Single changes in a minibinder against an HD domain-containing protein

The target was an HD domain-containing protein from Eubacteriales.

Target sequence: MKDILNNLISEMIEYEKGNPRRVQHFLKVHAFAKIIAEQEGLDERTRDTLEIAAVLHDIGIKPSVKKYGSSAGNYQEIEGPPVARALLKKYNVSDEIMERVSFLIANHHTYGSIQAIDYQVLIEADFLVNIYEDSMKPSQIESIRDRLFKTKTGVHILETMFLSLED

Starting binder sequence: MYFVMLEFFMTEEEGKELHRRLIEGGLDKKNAIILAAPSQFEEGLWRIRLVVLSEDEEEVKRLAEGYREYVERQLAEVKS

Folding the sequences together gives this model.
């Protein structure tokens, strides 16, 4: 699994050629997802699925811009899963991982009825990165924490990074 | 809690005006958090995101659709 992830990261860097902001974004989401998943005690299969999903979650931006002239989230959720499936087939990942990664990509902008911890961790990791990249104000950050964050690890990281004074 | 994230793209000039209209309309004081930033993918474009939130899953979907229609109308007026 570690070798697969390193290869996927390398392929995603090539896929996002010329767009360092997109590359840095998925690397940061992956790092937060990994930390949260490990400290929350998620099992190995769940962590593997989540780390792959984190690296690939924005893979739909490029085809969305090509087809629609826009990378809006609903287009990404439609266009991302097929590209992710094609990429992952090269690495012979299990059908279960393939289906779960596709699901997570398809729903990462629509937090719905899913109660699964991997989905929750991906959402929290993505928001931790978005808070900084979108320059969210403290009141917005507090609202996101209070309304969307559920894991102790995710809340702690959010508060430490964004709601605490520098020592 | 449930959310739907809406995204809209326009020029920087259009985005600043749209953001102003959405704030004046009180959209940020209800079931949405409004985020505005330069687009990370398309240089010269501006991105406005709405994080639409509700404790009811069907309500968040209804609100998101209503907000999408509203924002699209406002953006069309800004572009005209």
């Amino acid at each position: 699994m570690k070798d697969i992830l390193n290869n996927l990261i390398s392929e995603m860097i090539e896929y996002e050629k010329g767009n360092p902001r997109r590359v840095q974004h998925f690397l940061k989401v992956h790092a937060f997802a990994k930390i949260i998943a490990e400290q929350e005690g998620l099992d190995e299969r769940t962590r593997d699925t989540l780390e792959i999903a984190a690296v690939l979650h924005d893979i739909g931006i490029k085809p969305s811009v090509k087809k629609y002239g826009s990378s809006a989230g609903n287009y990404q959720e439609i266009e991302g899963p097929p590209v992710a499936r094609a990429l992952l087939k090269k690495y012979n990942v299990s059908d279960e991982i393939m289906e779960r990664v596709s699901f997570l990509i398809a729903n990462h902008h629509t937090y719905g009825s899913i109660q699964a911890i991997d989905y929750q961790v991906l959402i929290e990791a993505d928001f931790l990165v978005n808070i900084y990249e979108d320059s969210m104000k403290p009141s917005q950050i507090e609202s996101i924490r209070d309304r969307l964050f559920k894991t102790k690890t995710g809340v702690h990281i959010l508060e430490t990074m964004f709601l605490s004074l520098e020592d | 809690m449930y959310f739907v994230m809406l995204e809209f793209f326009m020029t920087e000039e259009e985005g600043k005006e749209l953001h102003r209209r959405l704030i004046e309309g009180g959209l940020d004081k209800k079931n949405a958090i409004i985020l505005a930033a330069p687009s990370q993918f398309e240089e010269g474009l501006w991105r406005i995101r709405l994080v639409v939130l509700s404790e009811d899953e069907e309500e968040v979907k209804r609100l998101a659709e209503g907000y999408r229609e509203y924002v699209e109308r406002q953006l069309a007026e800004v572009k005209s």

All structures and binding effects described here were predicted by computation, and none was measured in a lab.

1. R68Q replaced an arginine on the binder's second helix that had no lasting contact with the target. Under this change, the predicted affinity hardly moved, and the starting design remained the baseline. Gln68 did not engage the target either, which probably explains why losing the charge mattered so little. Elsewhere, binder Phe3 lost its packing against target His109 and Tyr111, as did binder Leu35 against target Asp134, at no apparent cost.

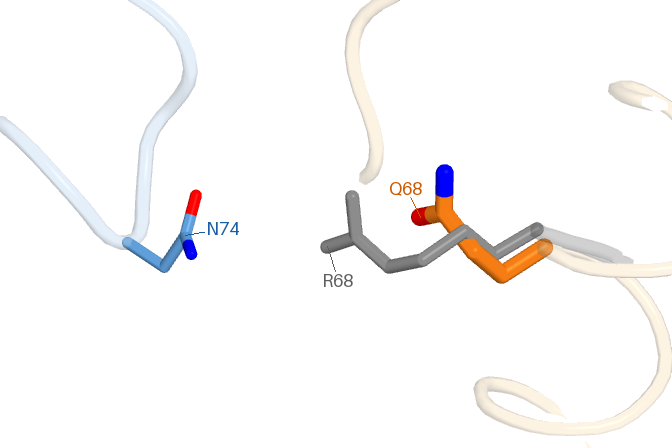
R68Q is shown with target Asn74, with the old side chain in gray, the new one in orange and the target in blue. The close-ups each come from a single predicted structure, whose polar contacts are dashed; the text counts only contacts that most of the models share.

2. F3I altered the binder's first strand, where Phe3 lay against target His109, Tyr111, Ile123, Phe127 and Leu148 and paired its backbone with that of Tyr111. Swapping in isoleucine was predicted to leave a weaker binder, so the change was dropped. Ile3 kept the backbone hydrogen bond but reached only Tyr111 and Leu148. The shorter, branched side chain apparently could not fill this largely hydrophobic site as the ring had, and a new contact between binder Ala37 and target Asp134 did not compensate.

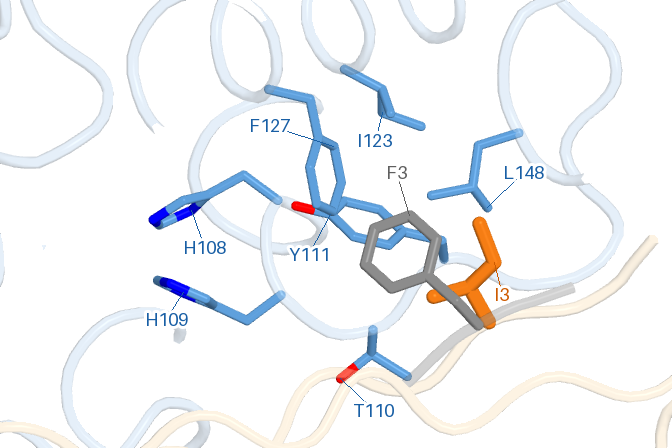
F3I is shown among target His108, His109, Thr110, Tyr111, Ile123, Phe127 and Leu148.

3. I33V trimmed a carbon from a residue on the binder's second strand that rested on target Gln140 and Ile144. The modelled interface became neither stronger nor weaker, and Ile33 stayed. Val33 held on to Gln140 but lost Ile144, while binder Phe3, Val4 and Ala37 picked up target Gly112, Thr110 and Asp134, respectively. A smaller hydrophobic group seemed to be enough here.

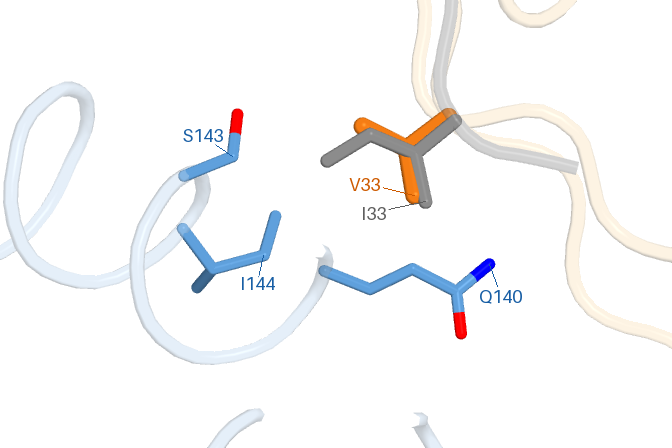
I33V appears beside target Gln140, Ser143 and Ile144.

4. F9Y added a hydroxyl to a ring on the binder's first strand that leaned on target Ser71. Carrying F9Y, the design was expected to bind about as well as the baseline, which was kept. Tyr9 hydrogen-bonded to Ser71 instead of packing against it. That may have been an even trade, since a hydroxyl gives up bonds to water when it bonds to a protein.

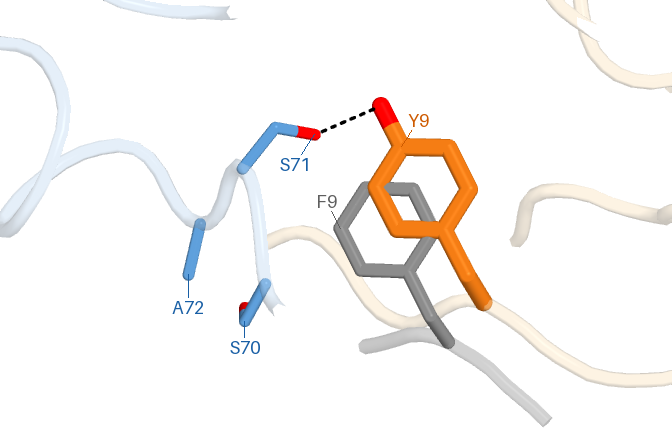
F9Y is drawn with target Ser70, Ser71 and Ala72.

5. F41E put an acid on the binder's third strand, where Phe41 touched target Ile61. In the prediction, this variant was about as good a binder as the baseline, and it was not adopted. Glu41 still met Ile61, presumably through the carbon portion of its side chain, so that contact did not seem to need a ring.

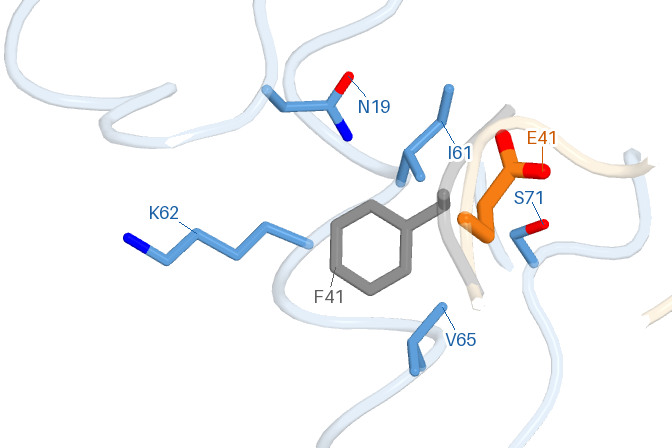
F41E is shown with target Asn19, Ile61, Lys62, Val65 and Ser71.

6. E42Q removed the charge from the next binder residue, which sat against target Val65. Relative to the baseline, the change was computed to be roughly neutral for binding, and Glu42 stayed. Gln42 had no persistent partner on the target, suggesting that the Val65 contact had contributed little.

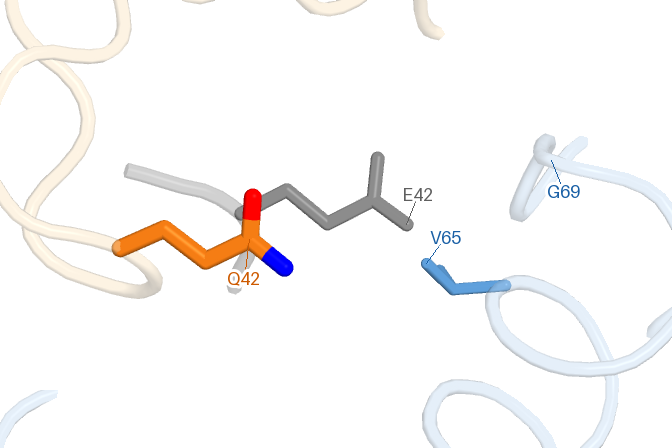
E42Q appears with target Val65 and Gly69.

7. R68H placed histidine on the binder's second helix, where Arg68 had no regular contact with the target. The computed affinity stayed about level, and the baseline stood. His68 likewise found no partner. Together with R68Q, this pointed to a tolerant position outside the interface.

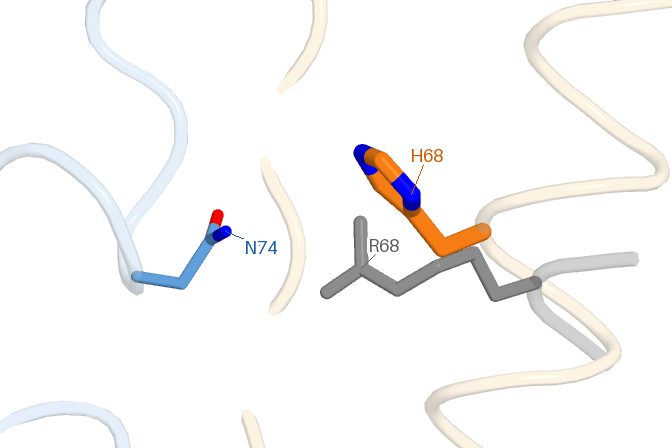
R68H is drawn with target Asn74.

8. M5K introduced a positive charge on the binder's first strand, where Met5 packed against target His109 and Phe127 and shared a backbone hydrogen bond with His109. Swapping in lysine was predicted to give a stronger binder, and this variant became the baseline. Lys5 preserved those contacts and added a salt bridge to target Asp126 and a hydrogen bond to target Asn130. Binder Phe41 also gained contact with target His25. Lysine probably suited the site because its long carbon chain could stand in for methionine while its amine reached polar groups that methionine had left unused.

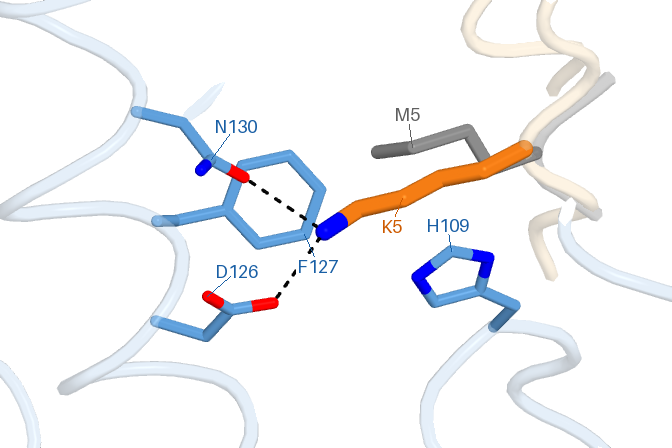
M5K is shown among target His109, Asp126, Phe127 and Asn130.

9. F41L changed binder Phe41, which in the new baseline touched target Arg22, His25 and Ile61 and hydrogen-bonded through its backbone to target Asn19. The predicted interface came out about equally strong, so Phe41 was retained. Leu41 kept the Asn19 bond and the Arg22 packing but lost His25 and Ile61. As with F41E, the ring appeared dispensable despite its contacts.

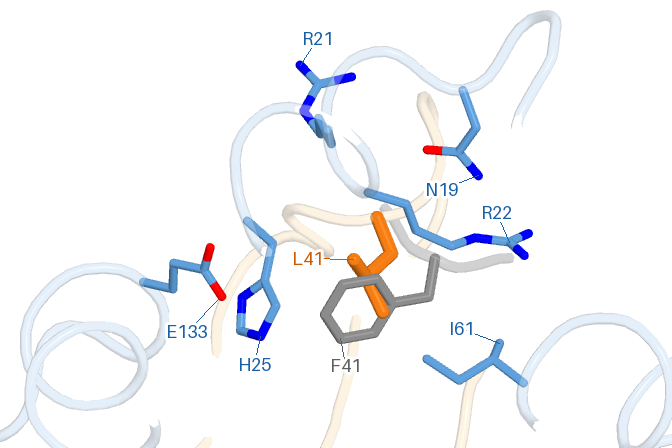
F41L appears with target Asn19, Arg21, Arg22, His25, Ile61 and Glu133.

10. R49Q replaced an arginine on the binder's fourth strand that formed a salt bridge with target Asp134 and a hydrogen bond with target Asn130. Carrying R49Q, the design was expected to bind more weakly than the baseline, and it was set aside. Gln49 managed only a hydrogen bond to Asp134. Binder Lys5 also lost target Phe127 and Asn130, and binder Leu35 lost Asp134, although binder Gln40 gained a bond to the backbone of target Glu133. The arginine likely supplied a matching charge and helped hold its neighbours in place.

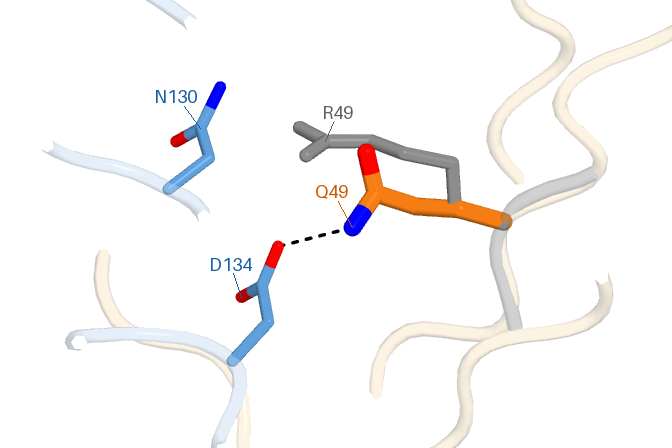
R49Q is drawn with target Asn130 and Asp134.

11. I33S put a small polar residue where binder Ile33 lay on target Gln140 and Ile144. Against the target, this variant was modelled as a worse binder than the baseline, so it was discarded. Ser33 made no lasting contact, and binder Phe41 lost its backbone bond to target Asn19. Since valine had been tolerated, the position seemed to need some hydrophobic bulk in this baseline.

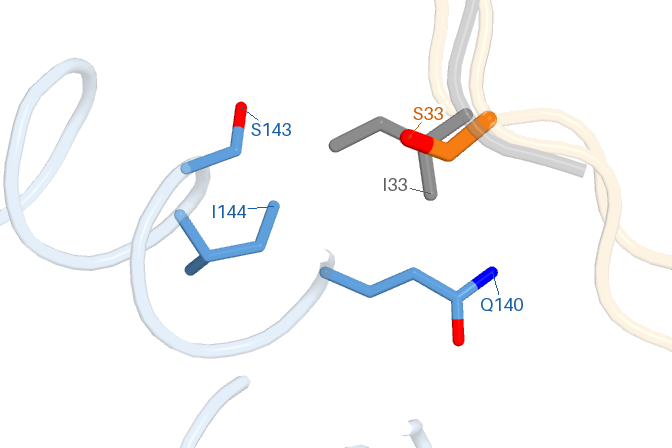
I33S appears beside target Gln140, Ser143 and Ile144.

12. A76D added an acid to the binder's second helix, at an alanine with no stable target contact. The change was predicted to be beneficial for binding, and it joined M5K in the baseline. Asp76 did not engage the target either, and no other contacts were gained or lost, so the contacts do not explain this result.

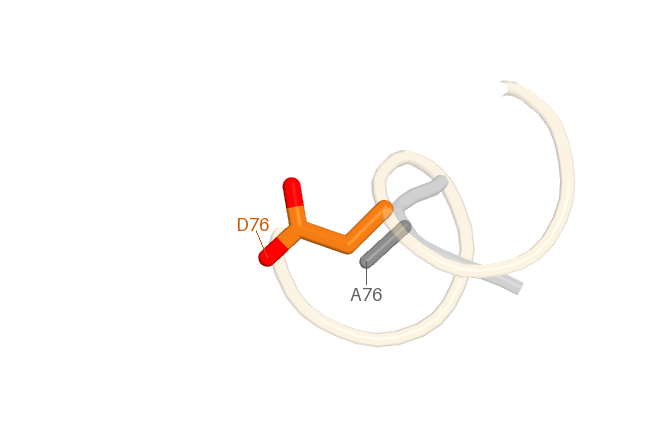
A76D is shown with no target residue close enough to draw.

13. I34V shortened a residue on the binder's second strand that only grazed target Gln140. Under I34V, the modelled affinity was essentially unchanged, and Ile34 stayed. Val34 brushed Gln140 just as lightly, so the missing carbon had probably been doing little in this arrangement.

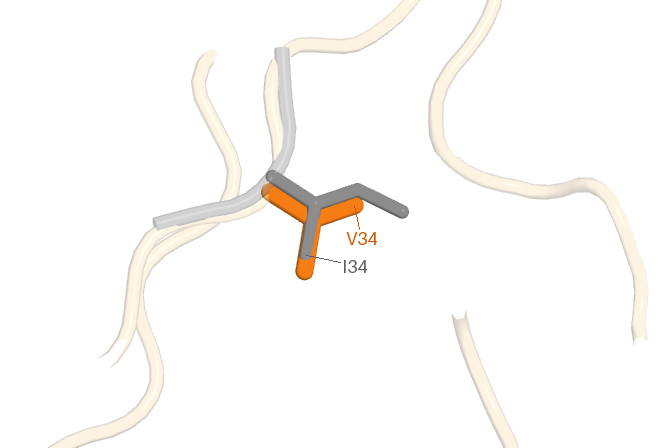
I34V is shown with no target residue within drawing range.

14. A36N placed a larger, polar side chain in the loop after the binder's second strand, where Ala36 made only glancing contact with target Asp134. Swapping in asparagine was predicted to leave a far weaker binder, and the change was rejected. Asn36 packed against Asp134, while the salt bridge between binder Arg47 and that aspartate disappeared. The added bulk may have crowded the aspartate and displaced a more valuable interaction.

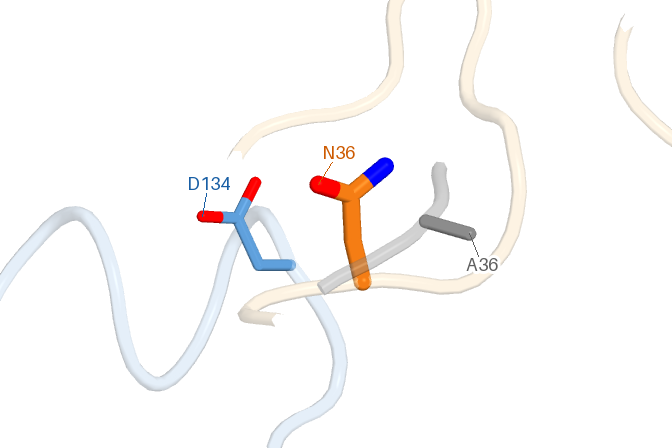
A36N is drawn with target Asp134.

15. L35Y enlarged a residue on the binder's second strand that rested against target Asp134 and Met136. The computed interface became weaker, so Leu35 was kept. Tyr35 touched the same residues, and binder Ile33 even gained contact with target Ser143. The contacts offer no clear cause, though the rigid ring may have fitted the space less comfortably.

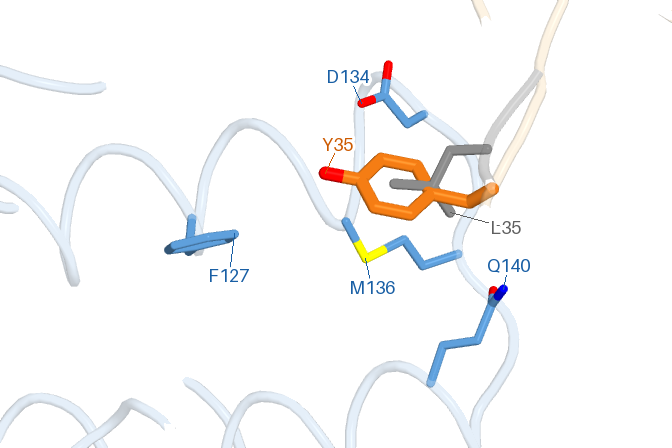
L35Y is shown with target Phe127, Asp134, Met136 and Gln140.

16. R47N changed an arginine on the binder's fourth strand that was salt-bridged to target Asp134. With R47N, the design was expected to be a weaker binder than the baseline, and it was not carried forward. Asn47 had no sustained contact with the target. It presumably lacked both the reach and the charge for this acidic patch, echoing the result at position 49.

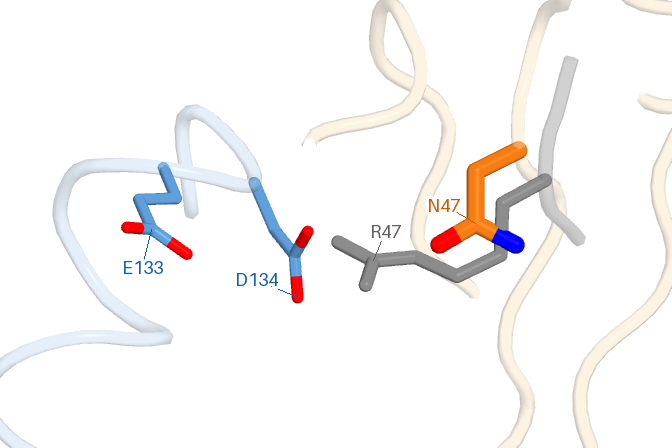
R47N appears with target Glu133 and Asp134.

17. A36G removed the methyl group from the binder's loop alanine, which lightly brushed target Asp134. This variant was predicted to be a far better binder of the target than the baseline, and it was adopted. Gly36 itself still only skimmed Asp134, but the preceding segment rearranged its contacts. Binder Ile34 settled onto target Met136 and Gln140, while binder Ile33 left target Gln140 and Ile144. The backbone hydrogen bond to target Arg147 passed from binder Lys30 to Asn31. Glycine's small size and flexible backbone plausibly let this stretch reseat itself, which would also fit the large penalty for asparagine.

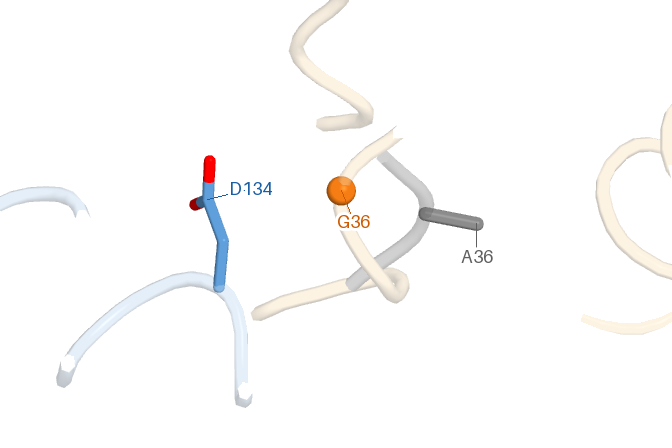
A36G is drawn with target Asp134.

The best design overall carried M5K+A76D+A36G. It was predicted to bind far better than the starting design, and its interface was modelled with confidence.

Final binder sequence: MYFVKLEFFMTEEEGKELHRRLIEGGLDKKNAIILGAPSQFEEGLWRIRLVVLSEDEEEVKRLAEGYREYVERQLDEVKS

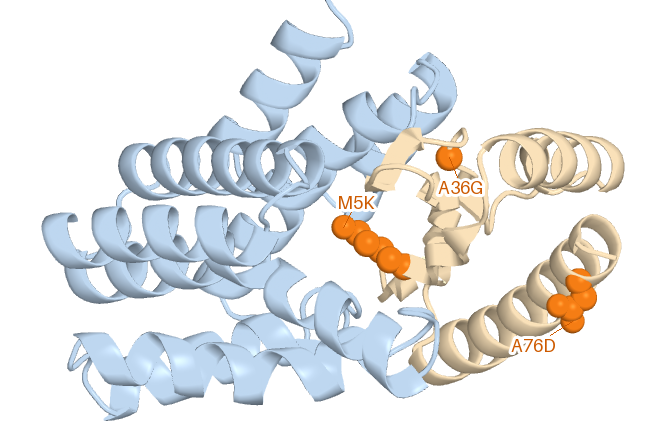
The final complex is shown with the target in pale blue, the binder in pale orange and the changes M5K+A76D+A36G as orange spheres.

For this target, the predictions favored a binder whose first strand paired with the backbone of target His109 and Tyr111. On that strand, they preferred an aromatic ring at position 3 to reach target Ile123, Phe127 and Leu148, and lysine at position 5 to combine packing with bonds to target Asp126 and Asn130. They also favored arginines at binder positions 47 and 49. In the final model both formed salt bridges with target Glu133, and Arg49 also paired with target Asp134.

Along the binder's second strand, the models favored aliphatic side chains facing target Met136, Gln140 and Ile144, followed by glycine at position 36. Binder Ile33 supplied part of that packing before the loop changed, and Ile34 supplied it afterward. Aspartate was preferred at binder position 76 for no evident reason, while positions 9, 41, 42 and 68 tolerated the changes tried.

The predictions argued against replacing the binder's ring at 3 with a smaller branched side chain, putting a small polar residue where the second strand packs, adding bulk at 35 or 36, or exchanging the arginine at 47 or 49 for a shorter neutral amide.